# Designing a minibinder against an XRE family transcriptional regulator

The target is an XRE family transcriptional regulator from Gammaproteobacteria.

Target sequence: MHPADIKAALEKANSNQLEIARLCKVSDSCVNHIIYGRSTSRRIADVIAAKTGLPLSQLWPGRYEKTPRQAA

Starting minibinder: MKKKKKLTREEAIEKFKKKKGDPEAGLKENYEMFKFIFGREPTPEEFVEFVMEDQEDVIDAMLNGPDDLNPFELGPPNAKAVTPEEILKFLN

Folding the sequences together gives this model.
Amino acid sequence: MHPADIKAALEKANSNQLEIARLCKVSDSCVNHIIYGRSTSRRIADVIAAKTGLPLSQLWPGRYEKTPRQAA
Amino acid sequence: MKKKKKLTREEAIEKFKKKKGDPEAGLKENYEMFKFIFGREPTPEEFVEFVMEDQEDVIDAMLNGPDDLNPFELGPPNAKAVTPEEILKFLN
């Protein structure tokens, strides 16, 4: 997804980057870096996925698939 | 290739291991975060993977992150590098 669309998905879920920052106890700029893919954080990315209800593969195609999420 | 001083991976790992912190507080925060994200408690194996992935993201940010990102911020407050054995001890 384009970074602008990720931000819009958060707003549609009644959230925003500031809330993600507060939940993860990180700065607003840190969350922005993760949204734009300038650095990776599975922990922060998973919080965004939980809030938006969207999978990581949709939010950031091909970025968080090195360790596939397994049910077993 | 690098135009300014840059850490090797070994230096980044050692720096994170020597960082001042409270490993029990960091592990507790990650445990609560797992429960928030997934709506359940982790198995010990899942929690070890969760914590170790978080530490790898910190190390990668130290090596390749943007200049205005504090890599130690990616983990929970007071986080300090821990071994799988230390993580399992926390769960006991």

Every structure and every effect on binding described here is predicted by computation rather than measured.

## Helix 2 and the loop after helix 3

The first design carries M33Q in the binder's helix 2, and is expected to leave affinity about the same. Methionine rests against target R43 and V47. Glutamine keeps both contacts and adds hydrogen bonds to target R43 and the backbone of target L23. The cost of taking a polar group out of water may offset those bonds. The starting design remains the baseline.

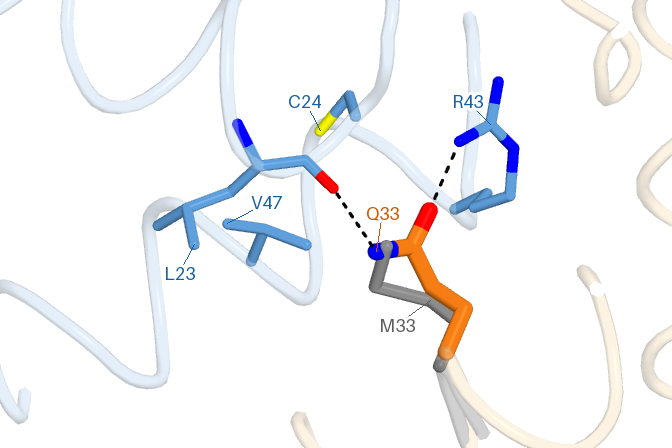
M33Q beside target L23, C24, R43 and V47, with the old side chain in gray, the new one in orange and target residues in blue. Here and below, any dashes link polar atoms that lie close in one sampled model; only those that persist from model to model count as bonds in the text.

Together, D60Y in helix 3 and G75L in the following loop are expected to enhance affinity. D60 has no steady partner, whereas tyrosine grazes target S39 and T40. L75 only brushes target R43, losing glycine's backbone hydrogen bond to it. Binder M33 also parts from target V47, and binder L69 from target H33. These contacts do not explain the gain, and neither mutation can be credited alone. Both enter the baseline.

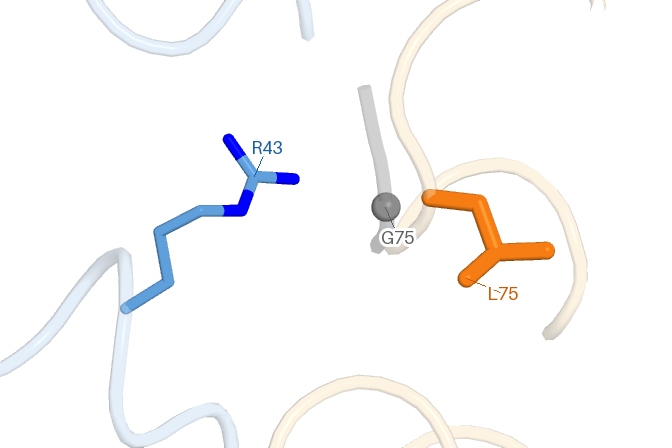
G75L beside target R43.

Shortening a loop side chain with E73D is also expected to enhance affinity. Glutamate lies against target V26, S27 and C30 and hydrogen-bonds to S27, while aspartate makes only glancing contact with V26 and C30. However, binder L69 regains target H33, and binder L74 settles against target I34. The shorter residue may let these leucines seat better. D73 is carried forward.

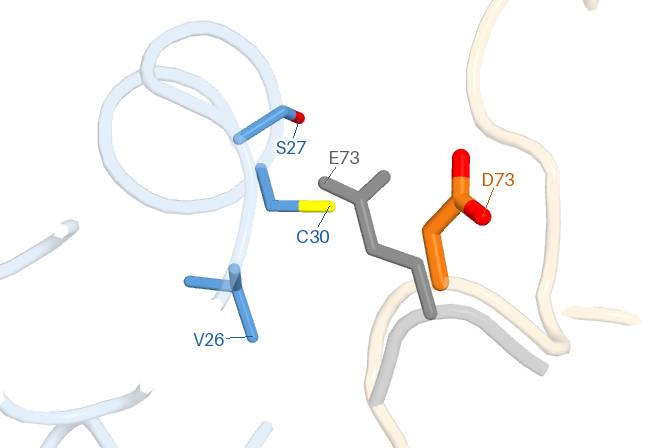
E73D with target V26, S27 and C30.

Pairing E29F in helix 2 with L69I in the loop is expected to reduce affinity. F29 gives up a salt bridge to target K25 and lies against target C24 and K25. I69 keeps target H33 but loses C30. Binder N30 gains a hydrogen bond to target R43, while binder L74 leaves target I34. Either mutation could be responsible, and neither is kept.

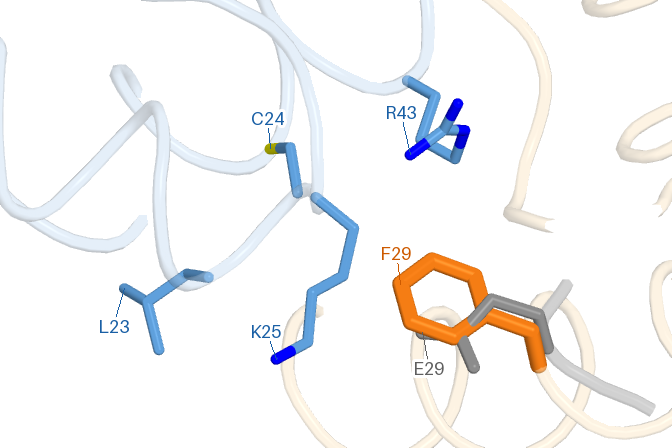
E29F near target L23, C24, K25 and R43.

## Helix 3 and its flanking loops

With R40H in the loop before helix 3 and E49D in the helix, predicted affinity falls. Binder position 40 has no steady target contact either way, and D49 loses a faint touch on target R69. So small a difference explains little, and the baseline stands.

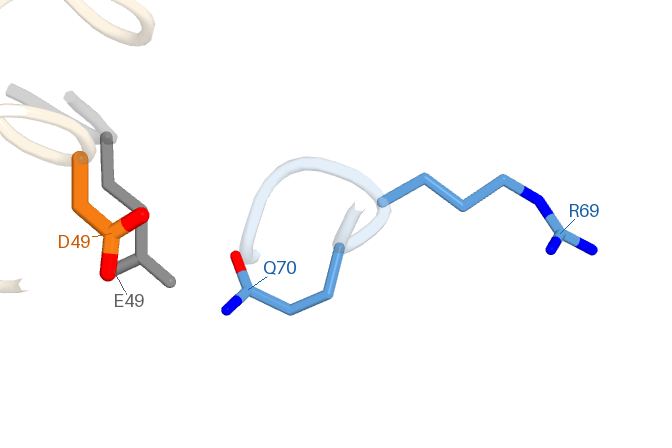
E49D near target R69 and Q70.

The loop mutation L74V is expected to reduce affinity sharply. Valine keeps the backbone hydrogen bond to target R43 but loses leucine's contacts with target C30 and I34. New contacts from binder Y60, D73 and L75 do not make up for it. Since this is a single mutation, it suggests that leucine's reach into this hydrophobic patch matters. L74 stays.

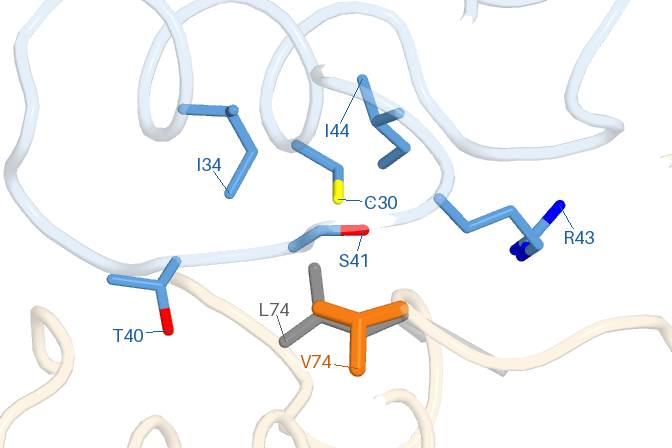
L74V among target C30, I34, T40, S41, R43 and I44.

A design with D57W and Y60N, both in helix 3, is expected to bind far more weakly. D57 sits against target T40 and S41, hydrogen-bonding to T40 and the backbone of R42. Tryptophan bonds to T40 through its own backbone, loses the R42 bond and spreads toward target Y64, K66, T67 and P68. N60 bonds to target T40 and touches P68. Meanwhile, binder D54 loses its salt bridge to target R43, and binder D68 its hydrogen bond to target H33. The broader contact seems a poor trade for these polar interactions, and the pair is dropped.

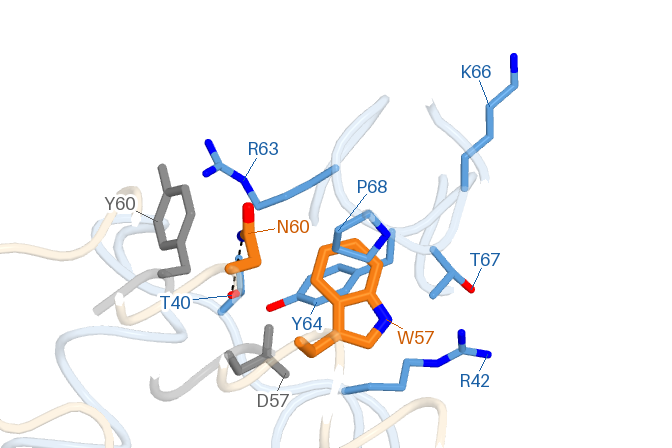
D57W and Y60N with target T40, R42, R63, Y64, K66, T67 and P68.

## Helix 1 and the loop

F16L in helix 1 and N70D in the loop together make no appreciable difference to predicted affinity. Neither position holds a steady target contact before or after, which fits the outcome. The baseline is unchanged.

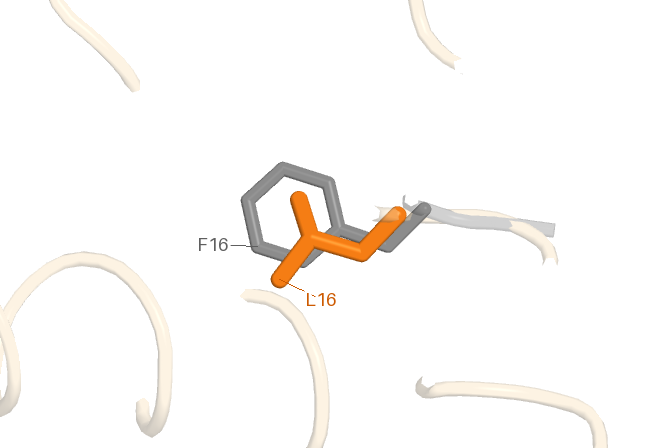
F16L, with no target residue close enough to draw.

## The surface facing target H33 and T40

Combining D57M in helix 3 with L69V in the loop is expected to reduce affinity greatly. Methionine touches target T40 and Y64 but cannot reproduce aspartate's hydrogen bonds. Valine, like isoleucine earlier, holds target H33 and loses C30. Binder D68 trades its bond to target H33 for a salt bridge with target R38, while binder P66 leaves target H33 and binder L74 leaves target I34. With both sites disturbed, the blame cannot be divided. Neither mutation is kept.

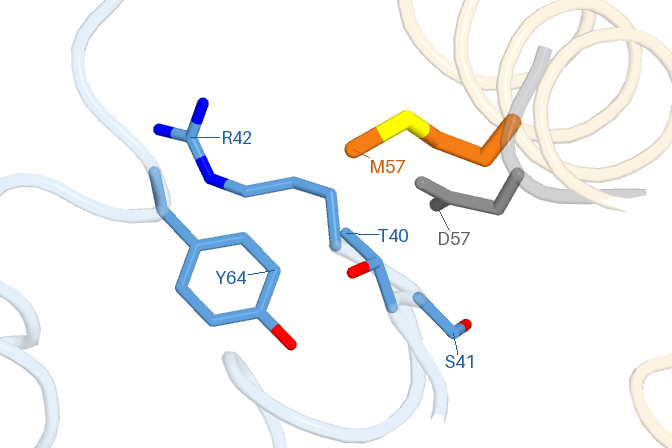
D57M beside target T40, S41, R42 and Y64.

The loop mutations D68N and L75I bring a large drop in expected affinity. N68 still hydrogen-bonds to target H33, and I75 still brushes target R43, though no longer V26. Binder D73 gains contact with target C30, and binder P77 loses target K25. These modest shifts leave the size of the drop unexplained, although the lost charge or the branching close to the backbone might contribute. The baseline holds.

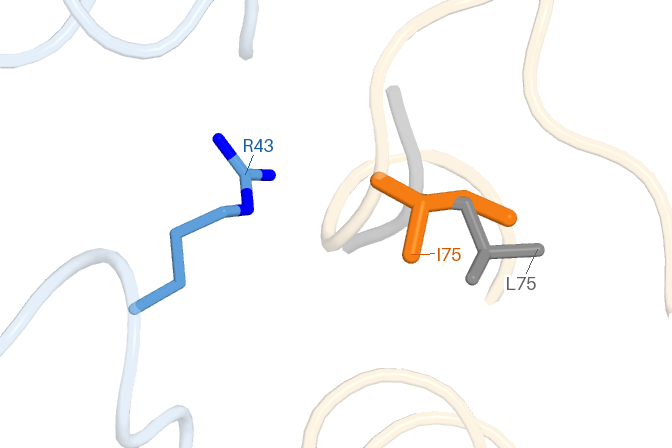
L75I beside target R43.

Farther along the loop, K80R is expected to leave affinity essentially unchanged. Both side chains are positively charged, and neither has a steady partner on the target. K80 is retained.

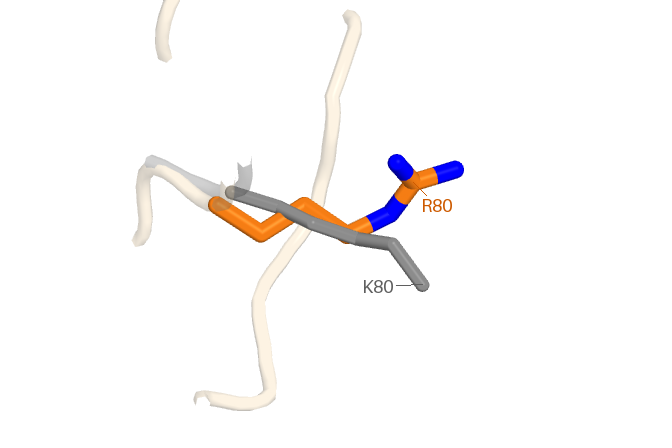
K80R, with no target residue near enough to show.

A61V, in helix 3, is expected to reduce affinity. Alanine grazes target S39, and valine grazes T40 as well. Binder Y60 now rests on target T40, but binder D57 loses its hydrogen bond there, and binder L74 loses target I34. The extra bulk may nudge its neighbours out of place, and alanine stays.

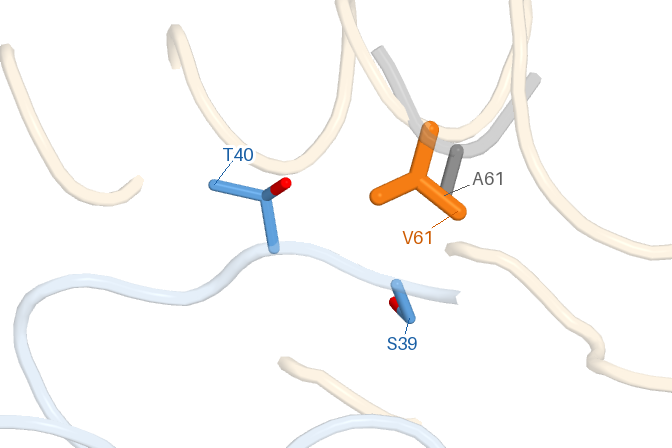
A61V next to target S39 and T40.

When G65N and P76S enter the loop together, predicted affinity falls steeply. N65, like glycine, just reaches target R38 and S39. P76 lies against target R43, whereas serine lies against target K25. Binder P66 loses target H33 and R38, and binder L74 loses target I34. Glycine allows unusual backbone angles and proline restricts them, so either replacement could reshape the loop. Both are discarded.

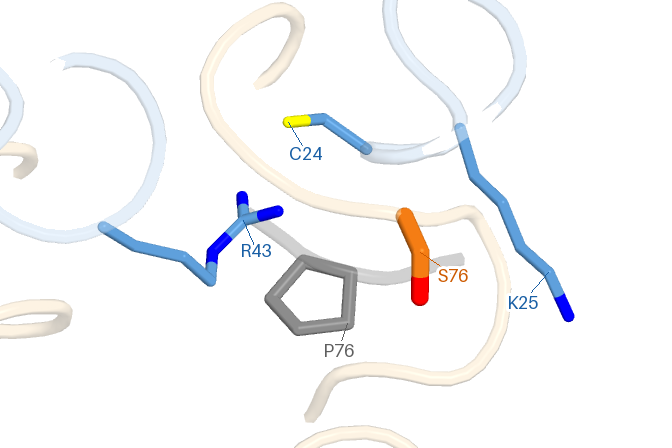
P76S with target C24, K25 and R43.

On its own, D68H is expected to weaken binding greatly. Aspartate hydrogen-bonds to target H33, while histidine merely leans on it. Nearby, binder P66 loses target H33 and binder L69 loses target C30. Aspartate may help position this loop, although the earlier N68 design kept the hydrogen bond and still fared badly, so that bond may be only part of the story. D68 remains.

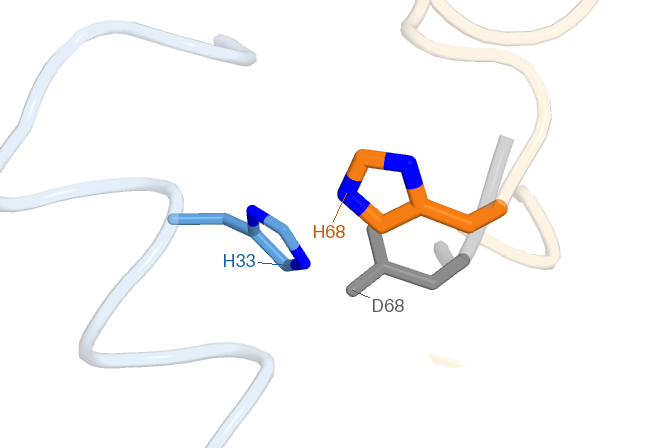
D68H facing target H33.

## Helix 3 and the target's arginines

A large loss of affinity is predicted for E46W with D57S, both in helix 3. E46 has no steady partner, and tryptophan only skims target R69. Serine keeps faint contact with target T40, S41 and R42, without aspartate's hydrogen bonds. All three replacements of D57 lose the bond to the target R42 backbone, which suggests it matters, though each comes with a second mutation. The baseline stands.

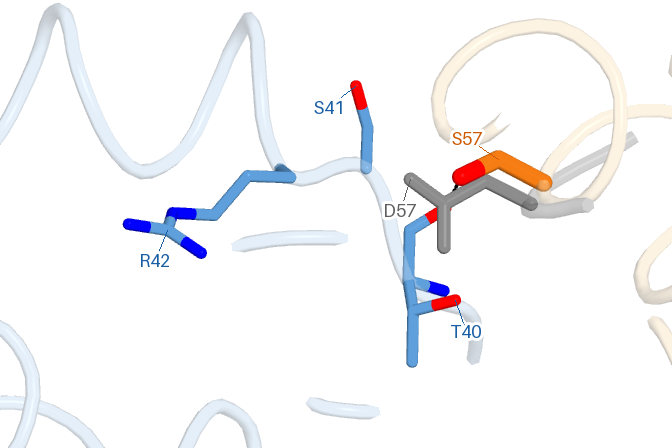
D57S near target T40, S41 and R42.

E53A in helix 3, joined by L69F in the loop, is expected to reduce affinity substantially. Alanine loses glutamate's salt bridge and contact with target R42. Phenylalanine keeps target C30 and H33 and adds S39, but binder D68 loses its bond to target H33. The missing charge pair and crowding by the ring are both plausible causes. Neither mutation is carried forward.

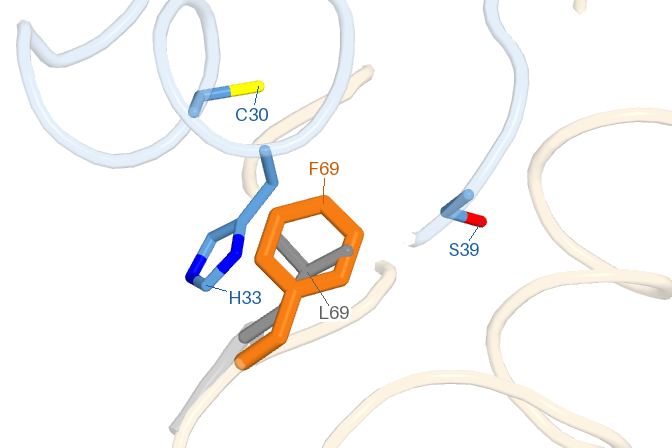
L69F against target C30, H33 and S39.

## The surface facing target K25 and R43

Expected affinity is much lower with E29D in helix 2 and D54W in helix 3. D29 keeps the salt bridge to target K25 and adds one to R43. W54 has no steady target contact, so aspartate's salt bridge to target R43 disappears, and binder L74 also loses its backbone bond to that arginine. This suggests that an acid at binder position 29 cannot stand in for D54. The baseline is retained.

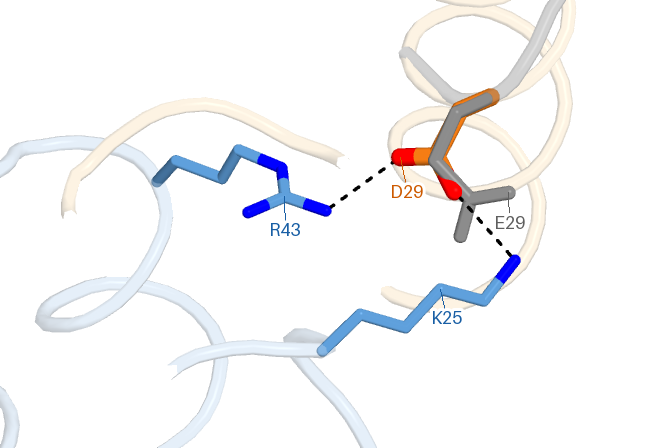
E29D with target K25 and R43.

Bringing E29F and M33Q together in helix 2 is expected to enhance affinity. F29 again exchanges the salt bridge to target K25 for contact with target C24 and K25. Q33 keeps methionine's contact with target R43 and adds hydrogen bonds to it and to the target L23 backbone. M33Q alone was neutral on an earlier baseline, and E29F was never tested alone, so the gain belongs to the pair. In hindsight, L69I is the likelier cause of the earlier loss with E29F. Both helix 2 mutations join the baseline.

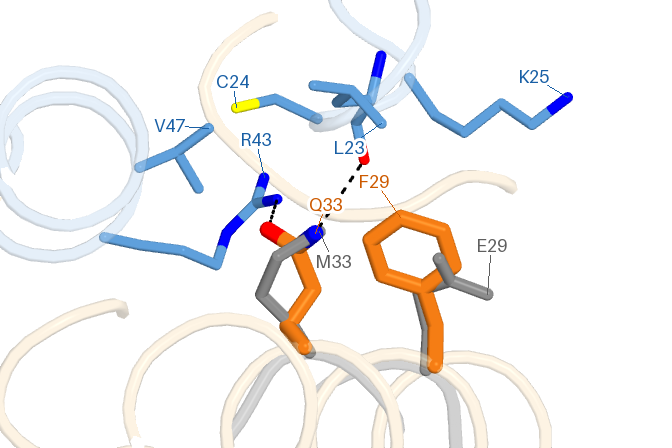
M33Q and E29F with target L23, C24, K25, R43 and V47.

## What the target wants

The best design carries E29F, Q33 from M33Q, D60Y, E73D and G75L. It is expected to bind far more strongly than the starting design, and its interface is modelled with confidence.

Final minibinder: MKKKKKLTREEAIEKFKKKKGDPEAGLKFNYEQFKFIFGREPTPEEFVEFVMEDQEDVIYAMLNGPDDLNPFDLLPPNAKAVTPEEILKFLN

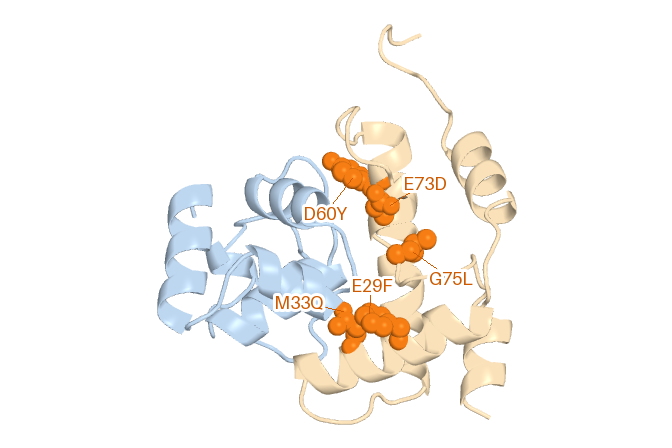
The final complex, with the target in pale blue, the binder in pale orange and side chains that differ from the start as orange spheres.

On helix 2, the predictions favor aromatic F29 against target C24 and K25, paired with Q33 bonding to target R43 and the L23 backbone. Binder F36 and I37, never varied, supply hydrophobic contact with target L23 and V47.

On helix 3, they favor acids facing the target's basic residues. Binder E49 pairs with target R69, E53 with target R42 and K66, and D54 with target R43, while binder D57 bonds to target T40 and the R42 backbone. Most of this evidence comes from paired mutations.

In the loop, they favor D68 at target H33, L69 against target C30 and H33, and L74 reaching target I34. The shorter acid is preferred at binder position 73, and L75 is favored together with Y60 in helix 3.

The predictions argue against shortening L74, enlarging A61, putting histidine at binder position 68, and replacing the helix 3 acids with uncharged residues. Designs that alter L69, or G65 and P76 together, also fare poorly. Extra contacts are no guarantee of a predicted gain, especially when they displace these polar bonds or unseat the loop's leucines.